The target is a PE domain-containing protein from Saccharopolyspora.

Target sequence: MSTSAQHPLESLYQARDALQAAVHRVQQQVPDQIGDDLGCYAAVNTSILHEFRTLVSVLTEQTQDARSPAVRAAHRELHEVVALFDQISAYVQLHQPTIDALRSPAHQPTPAGGSAAGVEGTVAPA

Starting minibinder sequence: SNLTPAQRAMKRLGRKLRKVFRRKFGRLQKKVKNMIKDDPGDEEAKLVLDFLKAGEYYILILLNP

Computed backbone of the complex, before any changes:
Amino acid sequence: MSTSAQHPLESLYQARDALQAAVHRVQQQVPDQIGDDLGCYAAVNTSILHEFRTLVSVLTEQTQDARSPAVRAAHRELHEVVALFDQISAYVQLHQPTIDALRSPAHQPTPAGGSAAGVEGTVAPA
Amino acid sequence: SNLTPAQRAMKRLGRKLRKVFRRKFGRLQKKVKNMIKDDPGDEEAKLVLDFLKAGEYYILILLNP
């Protein structure tokens, strides 16, 4: 199969590629840059999280009147997921500095205590 | 651990949100997979599934401090 059959969906492929690129960027950034990116993620106008929520919301609307039982089942789950994005966005906005500190080993002054892989000081939870 | 009480509460909230998200998003992906099974020629559904998988990865990173 050639790639020509995929041209009608090109905008969705581009969105997926952009999202994957954003993930790779976060994985490769030093701690200072991660904090800025997480802040942008929470901003309504520029956030990748907002754009992802928007796409899921559009899919929810487009599946609302579907006749197929499989599509109706997907529609119900889409509706639930949209609401969950609002909770995730609030979490990121409210706790951005704490999230950044927890994800940034170079920023935390615990290398002496934790460098021996003593990270599992709490052994226990069942 | 060397975490403050606020940092510990924040991690617990992130883990809770991650569990709920994984469960609901997993069910969504399963429903989309069923759409593809019912209509294997539905290229849009296949692309939506790829998009959901990439988006899931991104969100789980945000919730796993």
């Amino acid at each position: 199969m050639s790639t020509s059959a995929q041209h009608p969906l090109e905008s969705l492929y581009q969105a997926r590629d952009a999202l994957q690129a954003a993930v790779h960027r976060v994985q490769q950034q030093v701690p200072d840059q991660i904090g800025d990116d997480l802040g942008c993620y929470a901003a309504v106008n520029t956030s990748i999280l907002h754009e992802f929520r928007t796409l899921v919301s559009v899919l929810t609307e487009q599946t609302q009147d579907a006749r197929s039982p499989a599509v109706r089942a997907a529609h119900r789950e889409l509706h639930e997921v949209v609401a969950l994005f609002d909770q995730i966005s609030a979490y990121v906005q409210l706790h951005q500095p704490t999230i950044d500190a927890l994800r940034s080993p170079a920023h935390q002054p615990t290398p002496a205590g934790g460098s021996a892989a003593g990270v599992e000081g709490t052994v226990a939870p069942a | 651990s060397n975490l403050t009480p606020a940092q510990r509460a924040m991690k617990r909230l992130g883990r809770k949100l991650r569990k709920v998200f994984r469960r609901k998003f997993g069910r969504l992906q399963k429903k989309v997979k069923n759409m593809i099974k019912d209509d294997p020629g539905d290229e849009e559904a296949k692309l939506v599934l790829d998009f959901l998988k990439a988006g899931e990865y991104y969100i789980l990173i945000l919730l796993n401090p």

All structures and binding outcomes described here are computed, not measured in a lab.

## Aromatics on helix 2

What does L47F+D50Y do to the starting design? It is predicted to destabilize the complex severely. Originally, the binder's Leu47 rests against target Leu12 and Tyr13, while its Asp50 forms a salt bridge with target Arg16. The variant cannot be placed reliably on the target, so crowding by the rings and loss of the charge pair are only possible explanations.

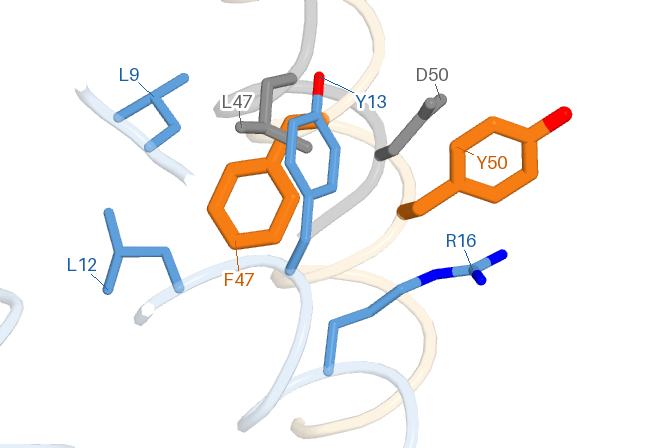
L47F+D50Y near target Leu12, Tyr13 and Arg16, with old side chains in gray, new ones in orange and target residues in blue. Each close-up shows one of several predicted models, with close polar atoms joined by dashes; the text follows the consensus of the predictions, so the two can differ.

## Methionine and tyrosine on helix 1

How does L13M+F21Y fare? Predicted affinity decreases. In the starting binder, Leu13 meets target Tyr91, and Phe21 lies against target Leu84 and Ile88. With no dependable structure for the variant, contacts cannot explain the loss.

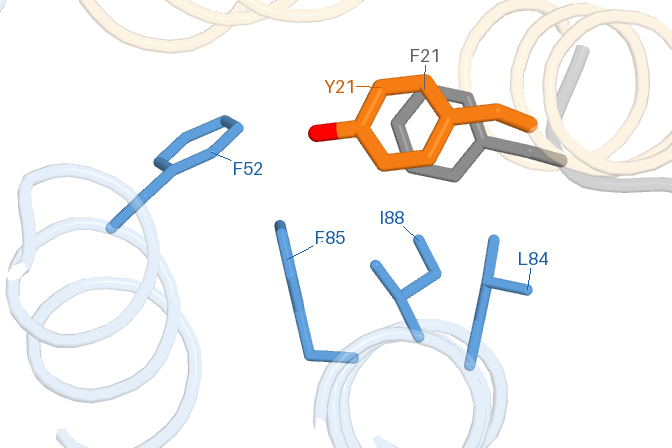
F21Y beside target Phe52, Leu84, Phe85 and Ile88.

## One larger, one smaller

What comes of L47Y+I61V? The pair is predicted to diminish binding, so the starting design stays. Tyrosine may fit less well than leucine beside target Leu12 and Tyr13, while binder Ile61 only grazes target Val26 and Gln27 to begin with. The variant's position is too uncertain to check that idea.

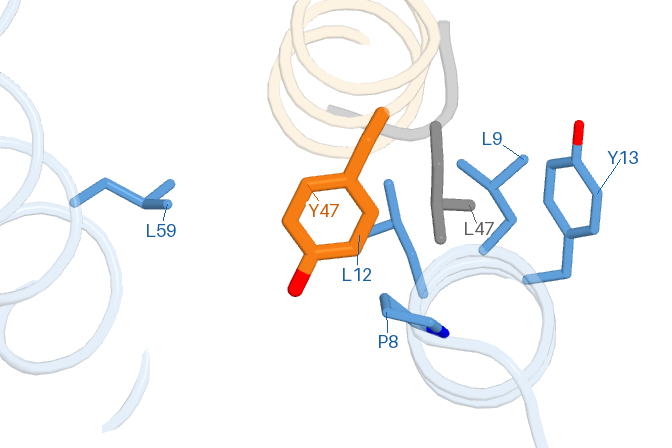
L47Y among target Leu9, Leu12, Tyr13 and Leu59.

## An isoleucine in each helix

What happens with M35I+F51I? Predicted affinity increases sharply, making this the best design so far. Binder Ile35 touches target Ala70 and Val71, just as methionine does. Binder Ile51 keeps the ring's contacts with target Arg16, Phe52 and Leu55, but exchanges Ala15 and Leu19 for Leu12.

Elsewhere, the binder's Glu44 gains target Leu12 and its Ile59 gains target Leu49. A smaller hydrophobic side chain at 51 may let helix 2 settle more snugly, though neither edit is tested alone.

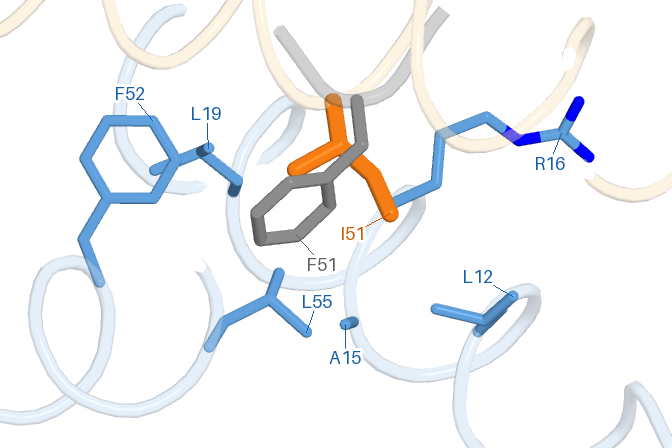
F51I with target Leu12, Ala15, Arg16, Leu19, Phe52 and Leu55.

## Changing charges on helix 1

What does adding L13D+K31A do? It is predicted to boost binding, and both edits join the best design so far. Binder Asp13 stays against target Tyr91 and adds a hydrogen bond to target His95, something leucine's side chain cannot offer. Trimming binder Lys31 to alanine keeps target Ala74 in reach but gives up Ala73. The hydrogen bond is a plausible source of the gain, but either edit could contribute.

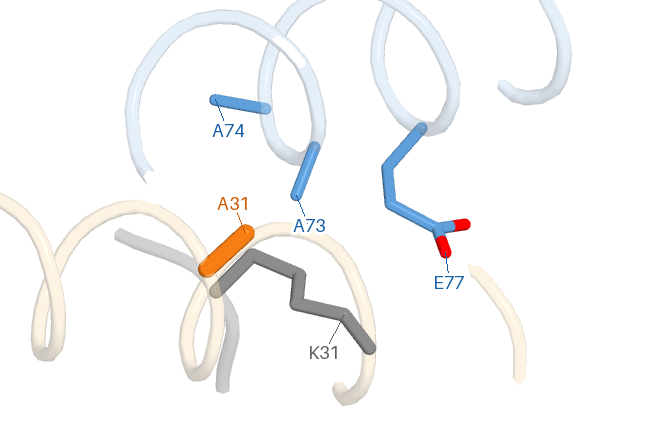
K31A opposite target Ala73, Ala74 and Glu77.

## From polar to hydrophobic

How does the complex respond to N34I+E44I? These edits are predicted to destabilize it and are dropped. Binder Ile34 makes fuller contact than asparagine, reaching target Ala70 and Val71. However, binder Glu44 lies against target Leu9 and Leu12, whereas Ile44 only brushes target Leu9, Val58, Leu59 and Gln62. The binder's Phe25 also loses target Phe52 and Val81, suggesting that helix 1 shifts at a cost to its middle.

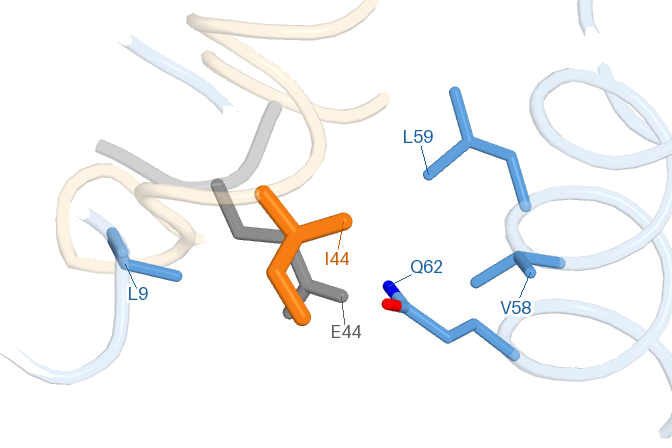
E44I near target Leu9, Val58, Leu59 and Gln62, with the old binder overlaid on the new pose.

## A glutamate and a lysine

Does K33E+A54K move the prediction? Predicted affinity is about the same, and neither edit is kept. Binder position 33 has no lasting contact either way. At 54, lysine trades alanine's contact with target Leu19 for Arg16 and Gln20, while binder Asp50 loses its salt bridge to that arginine. The gains and losses may cancel.

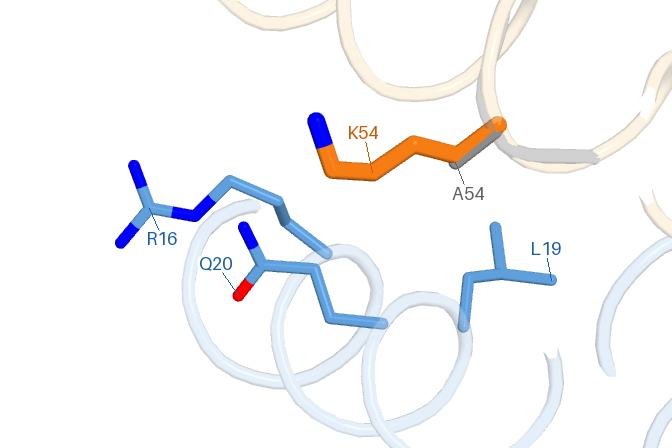
A54K beside target Arg16, Leu19 and Gln20.

## Branched side chains on helix 1

What about Q7T+A31I? Predicted binding holds steady, and the best design so far stands. Binder residue 7 only skims target Thr98 in either form. Binder Ile31 reaches target Ala73 as well as Ala74, a reminder that extra contact need not bring a predicted gain.

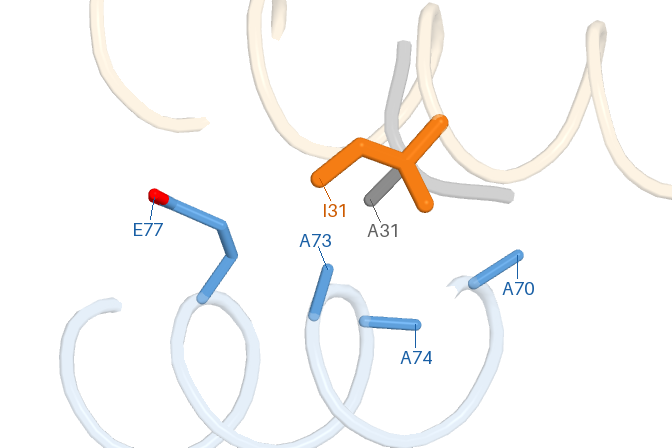
A31I facing target Ala70, Ala73, Ala74 and Glu77.

## Flexible chains on helix 2

Where does L47K+Y58M lead? It is predicted to diminish binding and is set aside. Binder Leu47 nestles among target Leu9, Leu12, Tyr13 and Arg16; lysine retains only Tyr13, albeit with a hydrogen bond. Binder Met58 loses the tyrosine's hydrogen bond to target Asp37 and its contacts with target Ala22 and Leu49. Both edits thin the hydrophobic packing, so either could be responsible.

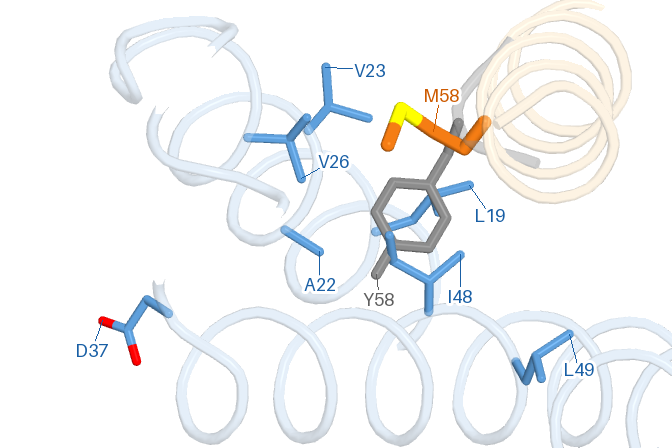
Y58M amid target Ala22, Val23, Val26, Asp37, Ile48 and Leu49.

## Toward the end of helix 2

What is the effect of I59E+L63A? Predicted affinity decreases, so neither edit carries forward. Binder Ile59 sits against target Leu49, Phe52, Phe85 and Ile88, and binder Leu63 against target Ile88 and Tyr91. Neither replacement holds a consistent contact. Glutamate's charge probably suits this oily surface poorly, and alanine is likely too short to reach it.

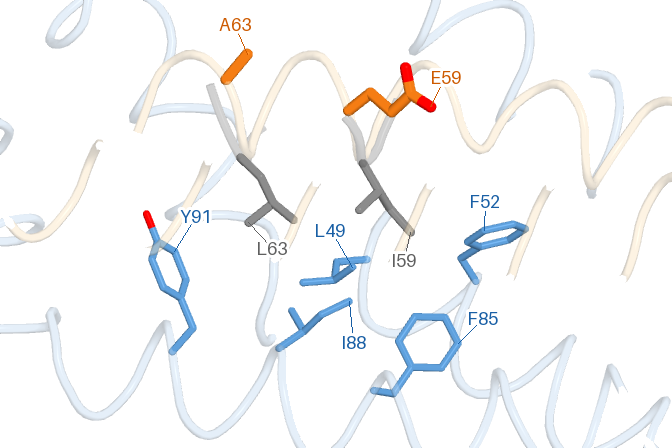
I59E+L63A with target Leu49, Phe52, Phe85, Ile88 and Tyr91.

## Valine at 54, lysine at 61

How does A54V+I61K compare? It leaves predicted binding essentially unchanged and is not adopted. Binder Val54 keeps target Leu19 and adds Gln20. Binder Lys61 still meets target Val26, perhaps because its hydrocarbon stem can stand in for isoleucine.

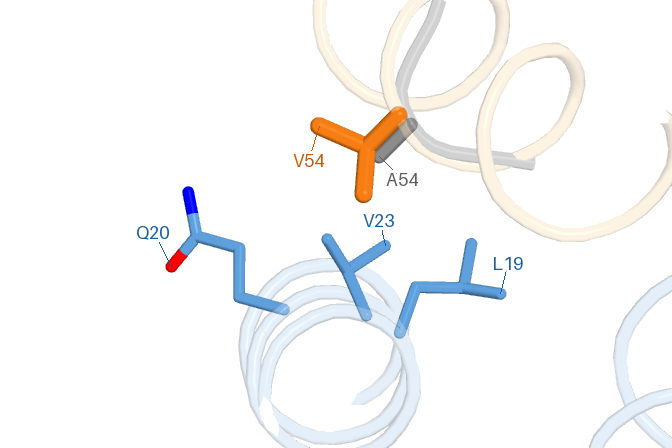
A54V next to target Leu19, Gln20 and Val23.

## Methionine out, methionine in

Does M10R+F21M make a difference? The predicted stability of the complex hardly moves, and the edits are left behind. Binder Arg10 retains contact with target Tyr91, His95 and Thr98, though the backbone hydrogen bond to Tyr91 goes. Binder Met21 covers target Leu84 and Ile88 as phenylalanine does, suggesting that a ring is optional there.

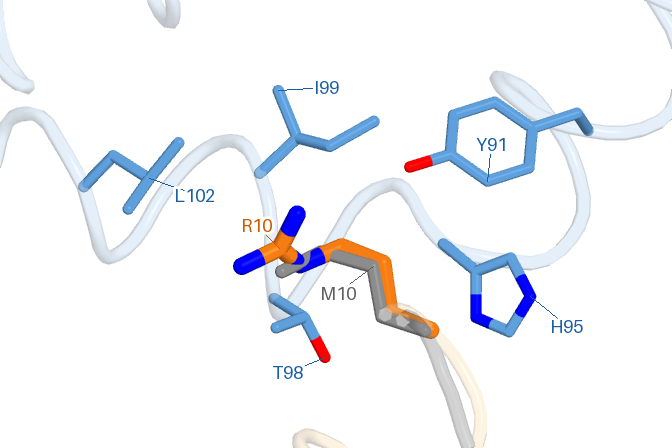
M10R alongside target Tyr91, His95 and Thr98.

## Proline and histidine

What follows from D13P+F21H? Predicted affinity stays roughly level, so the best design so far remains. Binder Pro13 touches target Tyr91 and His95 without aspartate's hydrogen bond, and binder His21 keeps target Leu84 but loses Ile88. The bond to His95 thus looks dispensable, although a new backbone hydrogen bond between binder Asn64 and target Gln29 may compensate.

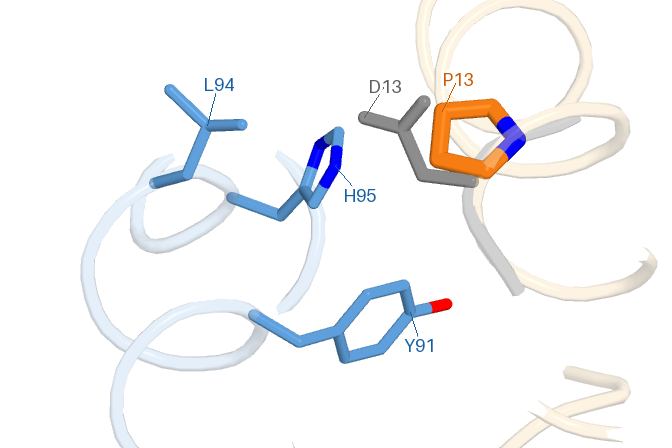
D13P near target Tyr91, Leu94 and His95.

## A ring and a longer acid

How does M10F+D50E perform? No real change in binding is predicted, and the pair is not retained. Binder Phe10 adds target Leu38, Ile99 and Leu102 to methionine's contacts, and binder Glu50 preserves the salt bridge with target Arg16. Binder Glu43 loses its hydrogen bond to target Tyr13, but the contacts do not clearly explain why the broader packing brings nothing.

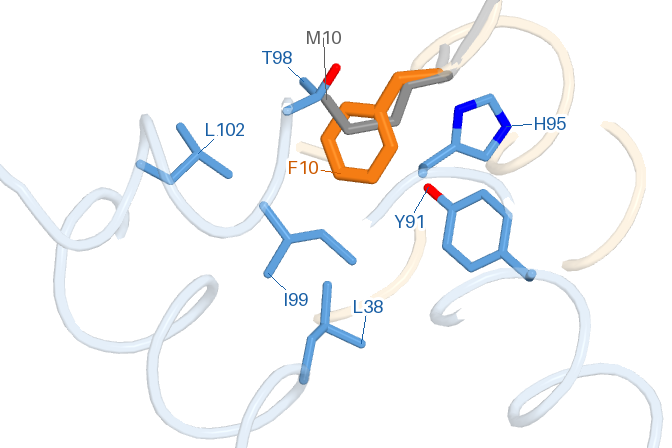
M10F among target Leu38, Tyr91, His95, Thr98, Ile99 and Leu102.

## An amide and a hydroxyl

What does M10N+F21Y bring? Predicted affinity is much as before, and the edits go no further. Binder Asn10 hydrogen-bonds to target Tyr91 and, like methionine, touches His95 and Thr98. Binder Tyr21 keeps the ring's contacts and adds hydrogen bonding to the target backbone at Leu84 and Phe85. Such bonds may only repay the cost of taking polar groups out of water.

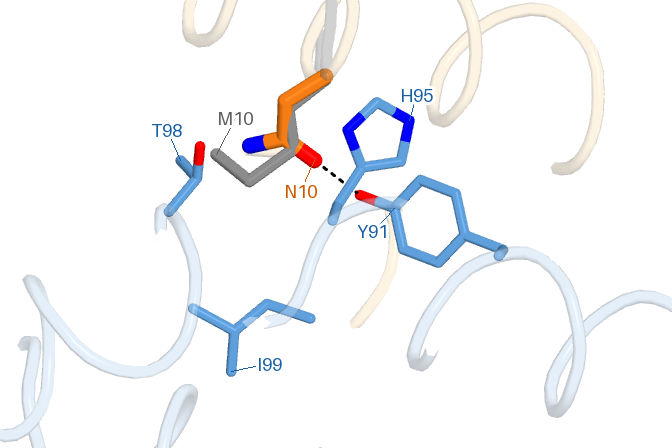
M10N beside target Tyr91, His95, Thr98 and Ile99.

## Replacing two leucines

And L28R+L62V? This variant is predicted to destabilize the complex greatly. Binder Arg28 forms a salt bridge with target Glu77 but gives up leucine's contact with target Leu78, and binder Lys24 loses its bridge to target Glu80. Binder Val62 keeps target Ile34 and Leu38 but no longer reaches Asp37 or Leu49. Lost hydrophobic contact at either site may outweigh the new charge pair.

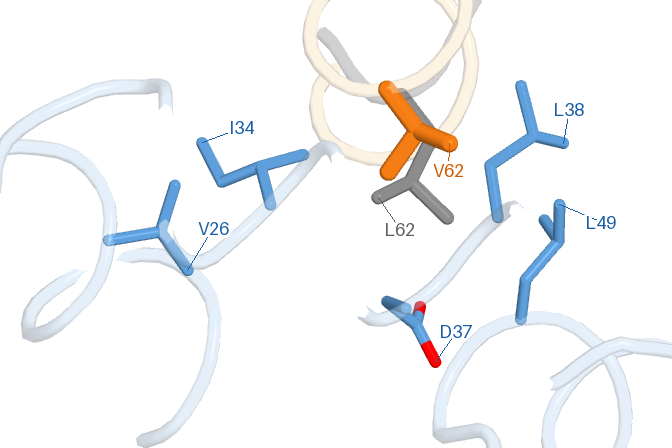
L62V with target Val26, Ile34, Asp37, Leu38 and Leu49.

## What this target wants

The best design overall carries L13D+K31A+M35I+F51I, and its predicted affinity is far higher than the starting design's.

Final sequence: SNLTPAQRAMKRDGRKLRKVFRRKFGRLQKAVKNIIKDDPGDEEAKLVLDILKAGEYYILILLNP

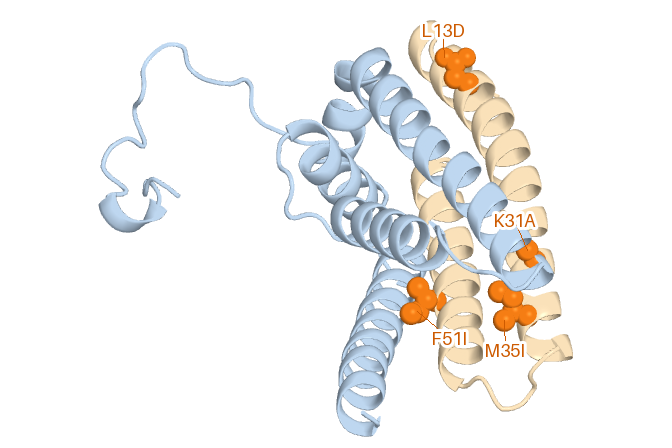
The final complex, with the target in pale blue, the binder in pale orange and the side chains changed by L13D+K31A+M35I+F51I as orange spheres.

The predictions favor a hydrophobic face spanning both binder helices. On helix 1, Phe25, Leu28 and Ile35 cover target Phe52, Val71, Leu78 and Val81. On helix 2, aliphatic Leu47 and Ile51 sit by target Leu12, while Tyr58, Ile59, Leu62 and Leu63 line the surface around target Leu38, Leu49 and Ile88. Polar links accompany this face, from binder Lys24 to target Glu80, from an acid at binder position 50 to target Arg16, and from binder Tyr58 to target Asp37.

Asp13 and Ala31 in the binder are favored as a pair, though both positions tolerate alternatives, as do 10, 21 and 54. Because every edit comes with a partner, lessons about single positions remain inferences. With that caution, the predictions favor keeping Glu44 and Tyr58 in the binder and avoiding aromatic rings at 47 and 51, charges at 28, 47 and 59, and shorter side chains at 62 and 63.